# Fitting an antibody to a strand edge and its neighboring helix

An exposed strand edge offers backbone hydrogen bonds, but water can make those too. A binder has to pair with the strand, cover the greasy side chains beside it and accommodate the charges around the rim. That was the problem posed by this bacterial DUF4325 domain-containing protein.

Target sequence: MTFFALKEFGSVLTGREYGKTIYGTLAEKLVHPAGLDFEGVESMGSSFGDEIVIPIARDQGNKIVVRNANQVITSCLMDIAEENQISIEIELRH

Starting antibody Fv, heavy and light variable domains: VH: QVQLVESGGGVVQPGGSLRLSCAASGFTFSRSTMHWVRQVPGKGLEWVAIIYGKGYLWYYADSVQGRFTISRDNSKKTLFLRMNSLRAEDTAVYYCAKDLKGTNAFDYWGQGTLVTVSS VL: DIQMTQSPSTLSASVGDRVTITCRASQGDSDNFAWYQQKPGKAPKLLIYKASTLASGVPSRFSGSGSGTEFTLTITSLQPEDFATYYCQQLDLDITFGQGTKVEIK

Modelled complex:
């Protein structure tokens, strides 16, 4: 499983259009199953999260593993997961 | 009245597997975050795993990550813990616990089920 | 890793005493703490959550306070049913319990 480090795009990740741009960059390199690494990310907006998490999960059976999510990120991920019927496992420490 | 009843504990050899169940009643199970917590007899408490009410998000304590699987069946009001690759240090009483309104505090606990891992 | 340290580990007291149990987190600055009471052979019972909020049905002689890395549980007039082991708990994602404080009859 390949994990993409989101800290390379900032510590505060917001905006739907920014999410679309980042997903476009990742999509060229995606090998499923893929995961996301939130080390160094302090917060994420739901619009940004939607544009990254949903398309990755849809291409791998509606499931995604994420790493190093803090409590703010986890709350956002919970909303995305429930609204979109996507299963998310968090690895607290990696 | 809120009730949580664990089952599936027993004696197993190192490397073995067990599946614990927790039957829930007296509250809206599908809206409640659920946890597993364990306690070595005569010792302290250790949180094990969490699963959110609709079952779409979950995570584990480092000590069990990759070996244990938490799951739920909301139609049967049942919480599960599948334990693989069991070790002696997994010997404990396992409690099913209800989260208090997303706070990670546990307002209701079952009576526990004993898991003994012995060589 | 967040470590939770309770003091004292054991406390001898008489009925009617005021007792205080302290819990320290190795890091953190939140008020996401809880306190539990446990008697032998029974599951823990929630007393306090969010550092100071009394759980339903818990007597008012129990109180919690503190913030950041130091929290206290106070029993203002110890009753016979209060002789038990008490655990603190951090409520952040990395849910961690203290090692316990046994309150014994003097």

Residues are numbered sequentially along each chain. All structures and binding effects here were computed, not measured in a laboratory.

In the starting model, heavy CDR-H2 paired with the target strand at Ile88 and Ile90 and leaned against the helix bearing Met78. Light CDR-L3 lay near target Gln71 and Arg93. Each mutant was built on the best design so far, called the working design.

## CDR-H2 and the light-chain rim

The first mutant was heavy Y52V + light D92T + light D94F. Heavy Tyr52 had rested on target Met78, while light Asp92 grazed Gln71 and light Asp94 formed a salt bridge with Arg93. Predicted affinity sank far below the working design's, and no reliable pose emerged. Less cover for Met78 and a lost charge pair were both plausible causes.

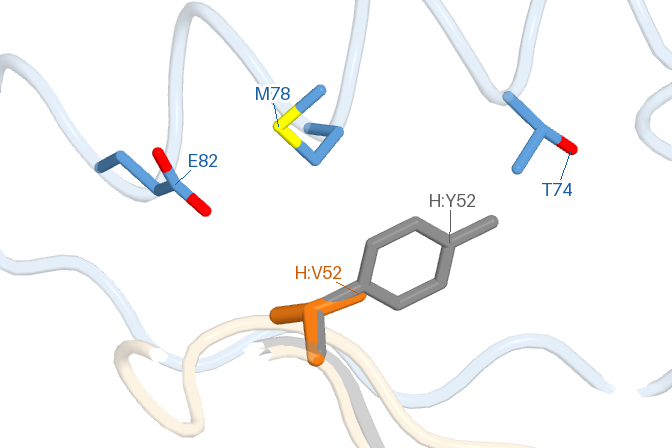
Heavy Y52V overlaid on the earlier pose near target Met78, with the old side chain gray, the new one orange and target residues blue. These views use one predicted model apiece and draw its polar contacts as dashes; the text counts only contacts that most of the models share.

Next came heavy Y56K + light L91N + light L93Q. Heavy Tyr56 had lain against target Ala81, Glu82 and Gln85, with its backbone bonded to Ile88. Light Leu91 brushed Gln71, and light Leu93 touched Asn70, Gln71, Thr74 and Leu92. These mutations made predicted binding much weaker. The complex could not be placed with confidence, leaving the three polar replacements impossible to judge separately.

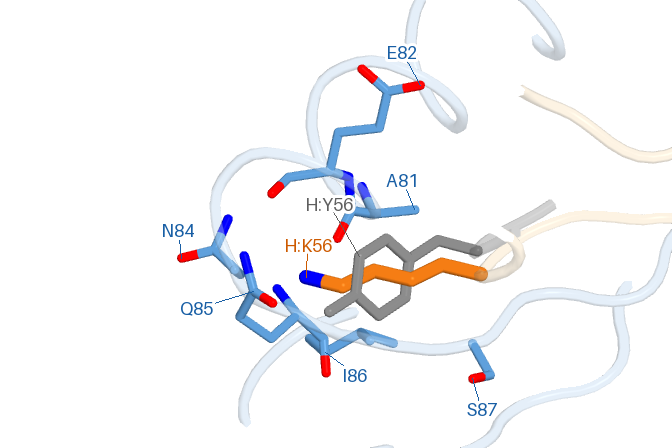
Heavy Y56K overlaid near target Ala81, Glu82 and Gln85.

Heavy Y56E + heavy L57K + light L93R put charges at those same Tyr56 and Leu93 sites and at heavy Leu57, which had nestled among target Leu77, Met78, Ile88 and Ile90. Versus the working design, it was predicted to bind far worse, with no settled pose. Burying lysine among hydrocarbons would probably be costly, since it must shed water.

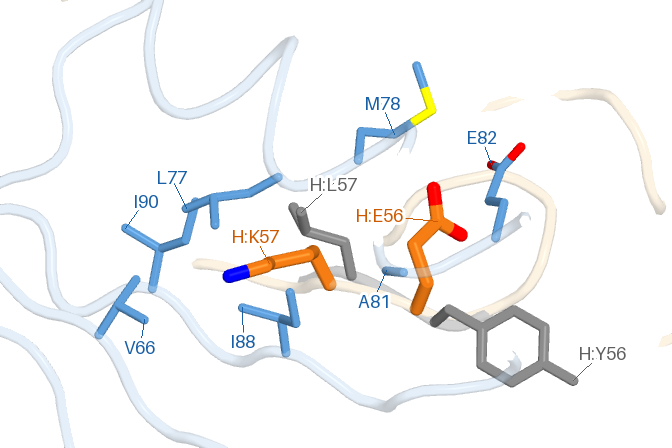
Heavy Y56E + L57K overlaid near target Met78, Glu82 and Ile88.

Heavy Y56E + heavy Y59W + light L93D changed the helix contact at Tyr56, the Thr74 contact at Leu93, and heavy Tyr59, which had covered target Ile90 and Leu92. Carrying these, the antibody was expected to attach much less firmly. Its placement was uncertain, though heavy Glu56 may have repelled target Glu82.

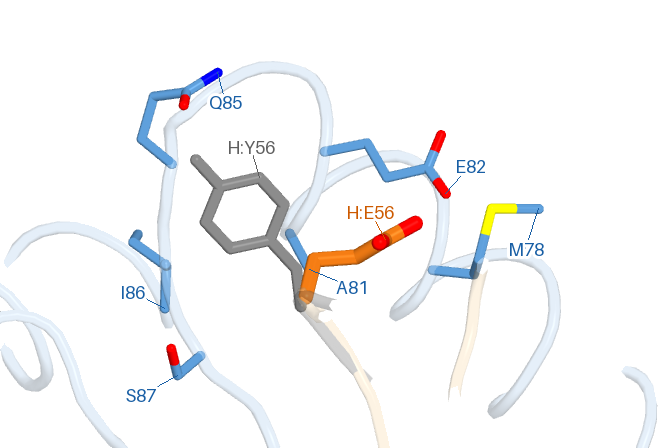
Heavy Y56E overlaid near target Ala81, Glu82 and Gln85.

## The strand edge and the groove beside it

Heavy L57W + heavy W58M + light D92Q altered the leucine between the target's helix and strand, the aspartate skimming Gln71, and heavy Trp58. That tryptophan had spanned target Ser87 to Glu89, hydrogen-bonding to Glu89 and pairing its backbone with Ile88 and Ile90. The computed outcome was a large loss of binding, without a dependable pose. Moving bulk from the strand into the groove may have hindered pairing.

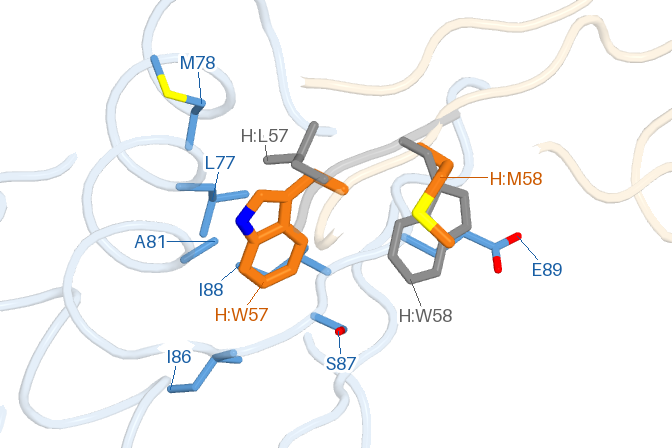
Heavy L57W + W58M overlaid near target Met78, Ile88 and Glu89.

Heavy Y56H + L57V + Y59F trimmed three side chains that had touched target Ala81, Met78 and Ile90, respectively. The model rated this a major setback and found no convincing arrangement. Individually modest reductions may have added up to a loose fit.

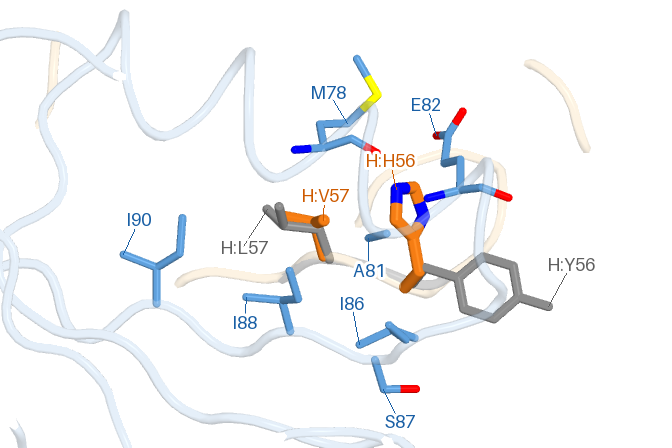
Heavy Y56H + L57V overlaid near target Met78, Ala81 and Ile90.

Heavy Y56H + heavy W58H + light N32S replaced both aromatics whose backbones bonded to target Ile88, plus an asparagine at the fringe of Gln71. Affinity probably fell far below the working design's, and the pose was unresolved. Histidine can keep the same backbone bonds, so its smaller, more polar ring was a likelier liability.

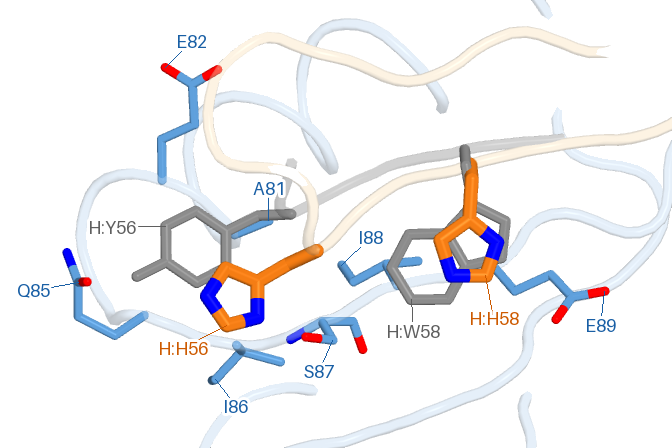
Heavy Y56H + W58H overlaid near target Ala81, Ile88 and Glu89.

Heavy L57F + heavy W58F + light L93I exchanged hydrophobic residues in the Met78 groove, along Glu89 and beside Asn70. This made modelled binding much weaker. Heavy Phe57 additionally reached target Thr74 and Ala81, and the loop gained backbone hydrogen bonds to Glu82. However, heavy Phe58 kept the strand pairing while losing the Glu89 hydrogen bond and Ile88 packing, and light Ile93 lost Asn70 and Leu92. The new contacts apparently did not compensate.

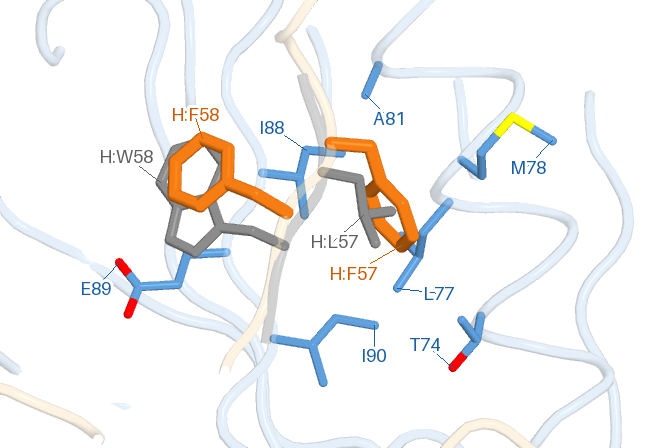
Heavy L57F + W58F near target Met78, Ile88 and Glu89.

Heavy Y59W + heavy N104D + light D94Y changed the ring over target Ile90 and Leu92, a marginal Gln71 contact, and the salt bridge to Arg93. Against the working design, it was computed to bind far worse. No trustworthy pose remained, so crowding by tryptophan and loss of the acid were only candidate explanations.

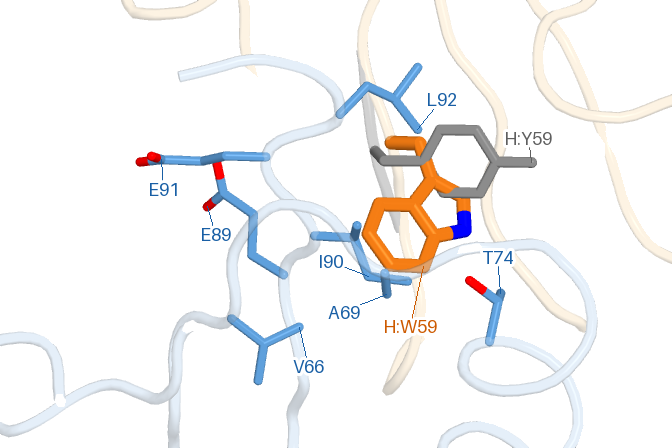
Heavy Y59W overlaid near target Ile90 and Leu92.

## The helix face

Heavy S30N + heavy Y56L + light D94E changed a serine with no steady target contact, the tyrosine against Ala81, Glu82 and Gln85, and the aspartate paired with Arg93. With these mutations, the antibody was predicted to attach more firmly, and it became the working design. Heavy Leu56 retained the tyrosine's contacts, light Glu94 kept the salt bridge, and heavy Asn30 stayed off the target. Leucine's shape or glutamate's reach may have helped, but the unchanged contacts did not explain the gain.

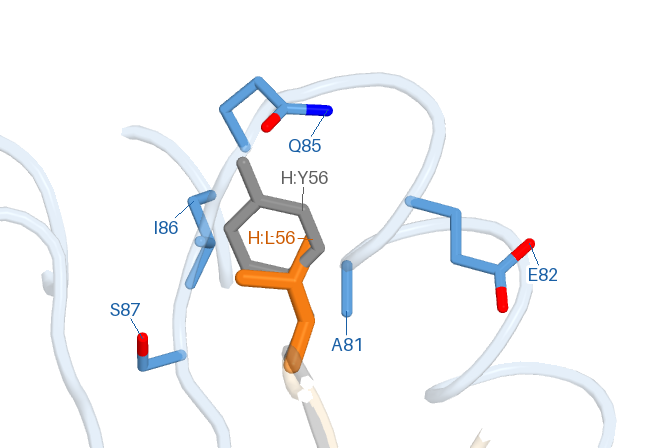
Heavy Y56L near target Ala81, Glu82 and Gln85.

Heavy Y52I + L56Y + Y59F restored tyrosine against target Ala81 and altered the rings on Met78 and Ile90. The predicted outcome was a steep loss of binding, with no clear pose. Because heavy Tyr56 had docked in the starting design, the other two mutations were stronger suspects.

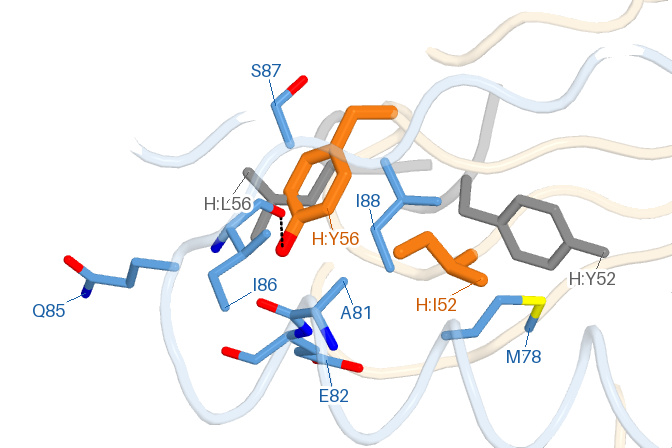
Heavy L56Y + Y52I overlaid near target Met78, Ala81 and Glu82.

Heavy L56V + L57M + W58F reworked the residues lying on target Ala81, in the Met78 groove and along Glu89. This was likely a severe setback for binding, and no pose could be trusted. All three stayed hydrophobic, suggesting that shape, or tryptophan's hydrogen bond, mattered as well.

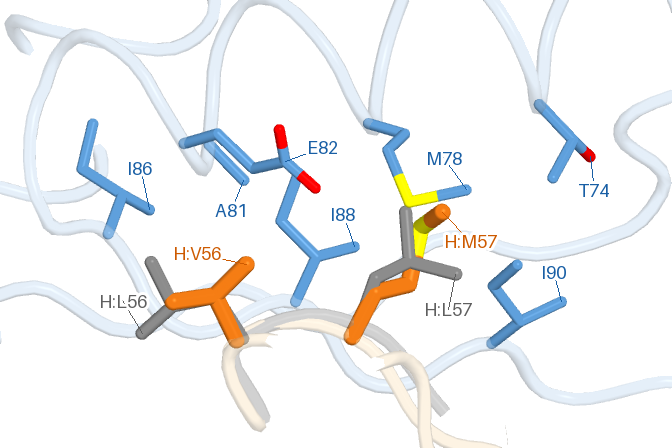
Heavy L56V + L57M overlaid near target Met78, Ala81 and Ile90.

## The Thr74 patch and outlying loops

Heavy R31D + light D29N + light L93Q changed two residues without steady contacts and the leucine touching target Asn70, Gln71, Thr74 and Leu92. Predicted affinity rose above the working design's, so all three were kept. Light Gln93 still packed against Asn70, Gln71 and Leu92, and now hydrogen-bonded to Thr74 and the backbone of Ala69. An amide plausibly suited this polar patch, although the two charge changes could have contributed. L93Q had also appeared in the second mutant, whose trouble may therefore have come from its companions.

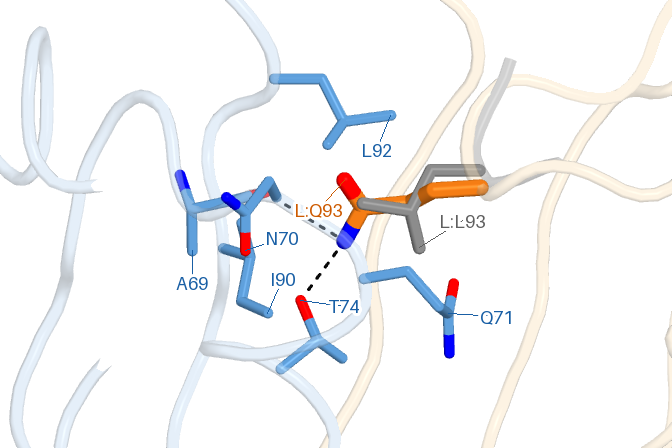
Light L93Q near target Ala69, Gln71 and Thr74.

Heavy Y52K + heavy L56P + light Q93M replaced the Met78 contact, the leucine backbone-bonded to target Ile88, and the glutamine bonded to Ala69 and Thr74. The combination made computed binding far weaker and left the pose undetermined. Proline may have distorted the strand pairing, and methionine could not reproduce the amide's hydrogen bonds.

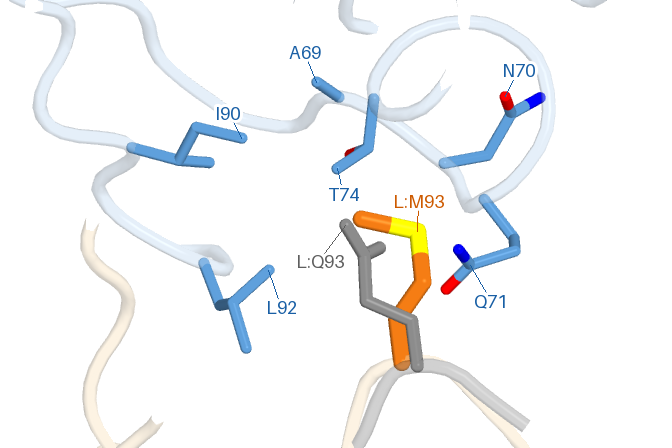
Light Q93M overlaid near target Ala69, Gln71 and Thr74.

Heavy G102D changed a single CDR-H3 glycine that had no steady contact with the target. Versus the working design, it was predicted to bind better, and it was carried forward. Heavy Asp102 made no steady contact either, so contacts could not account for the gain. Replacing glycine might have stiffened the loop.

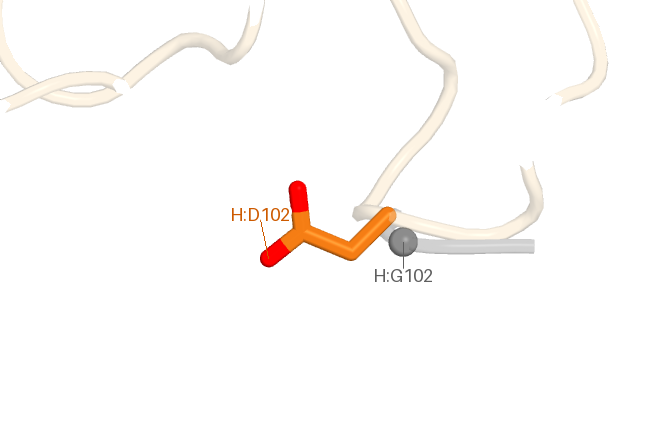
Heavy G102D, with no target residue close enough to draw.

## Around Met78 and Ala81

Heavy L56G removed the side chain lying against target Ala81, Glu82 and Gln85. Carrying it, the antibody was expected to hold on much less firmly. The backbone bond to Ile88 survived, but all three packing contacts vanished, and light Glu94 lost touch with target Leu92. Strand pairing apparently needed side-chain support, and glycine may also have loosened the loop.

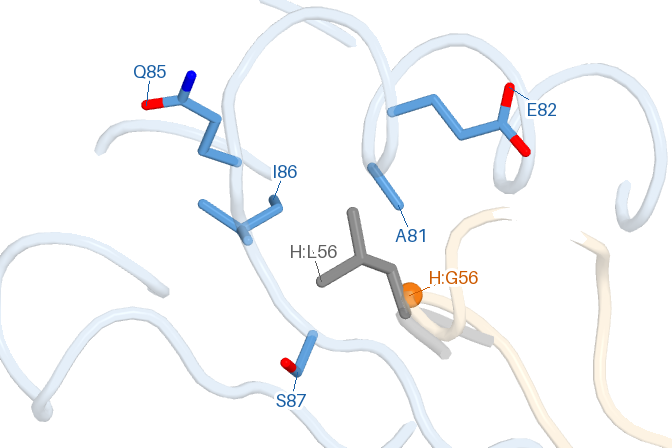
Heavy L56G near target Ala81, Glu82 and Gln85.

Heavy Y52L replaced only the ring resting on target Met78. The modelled outcome was a loss of binding. Leucine still touched Met78, and heavy Asp62 gained a salt bridge to Arg93, but heavy Lys54 and Leu56 lost their packing on Glu82, as did light Glu94 on Leu92. The tyrosine may have helped seat its neighbors.

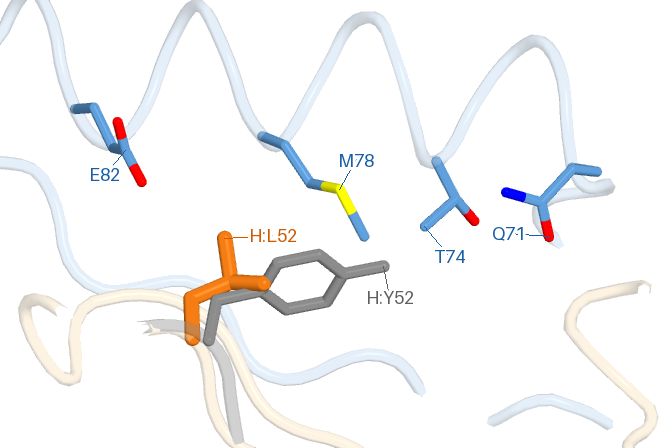
Heavy Y52L near target Met78 and Glu82.

Heavy L56A + heavy L57F + light E94R changed the Ala81 contact, the leucine in the Met78 groove, and the glutamate touching target Leu92 and Arg93. It was likely a major setback for binding, with no credible pose. Reduced helix packing, a crowded groove and arginine facing arginine could each have contributed.

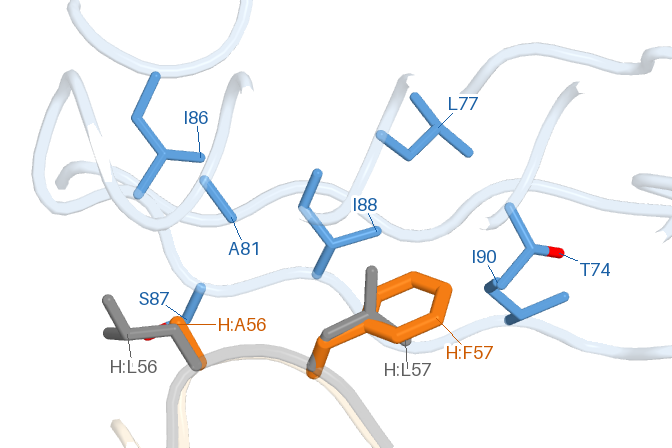
Heavy L56A + L57F overlaid near target Leu77, Ala81 and Ile90.

## What this target wants

The best design combined heavy S30N + R31D + Y56L + G102D with light D29N + L93Q + D94E. It was predicted to bind far better than the start, with a confidently modelled interface.

Final sequence: VH: QVQLVESGGGVVQPGGSLRLSCAASGFTFNDSTMHWVRQVPGKGLEWVAIIYGKGLLWYYADSVQGRFTISRDNSKKTLFLRMNSLRAEDTAVYYCAKDLKDTNAFDYWGQGTLVTVSS VL: DIQMTQSPSTLSASVGDRVTITCRASQGNSDNFAWYQQKPGKAPKLLIYKASTLASGVPSRFSGSGSGTEFTLTITSLQPEDFATYYCQQLDQEITFGQGTKVEIK

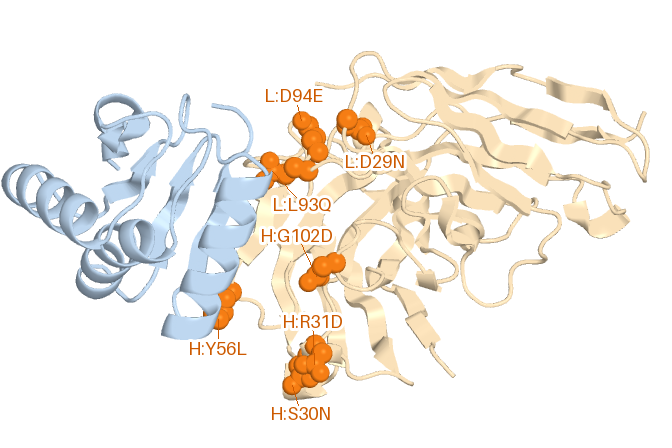
The final complex, with the target pale blue, the antibody pale orange and mutated side chains as orange spheres.

The predictions favored a CDR-H2 backbone paired with target Ile88 and Ile90 and supported by well-fitted side chains. On the heavy chain, that meant tyrosine at 52 over Met78, leucine at 56 against Ala81, leucine at 57 in the hydrophobic groove, tryptophan at 58 along Glu89, and tyrosine at 59 over Ile90 and Leu92. On the light chain, they favored glutamine at 93 for Ala69 and Thr74, and an acid at 94 for Arg93.

Only heavy Tyr52, Leu56 and Asp102 were supported by single mutations, and Asp102 helped without a steady contact. The other preferences came from combinations and were less certain. The predictions argued against shrinking heavy 52, stripping the side chain from heavy 56, charging or resizing heavy 57, replacing heavy Trp58, or giving up the negative charge opposite target Arg93.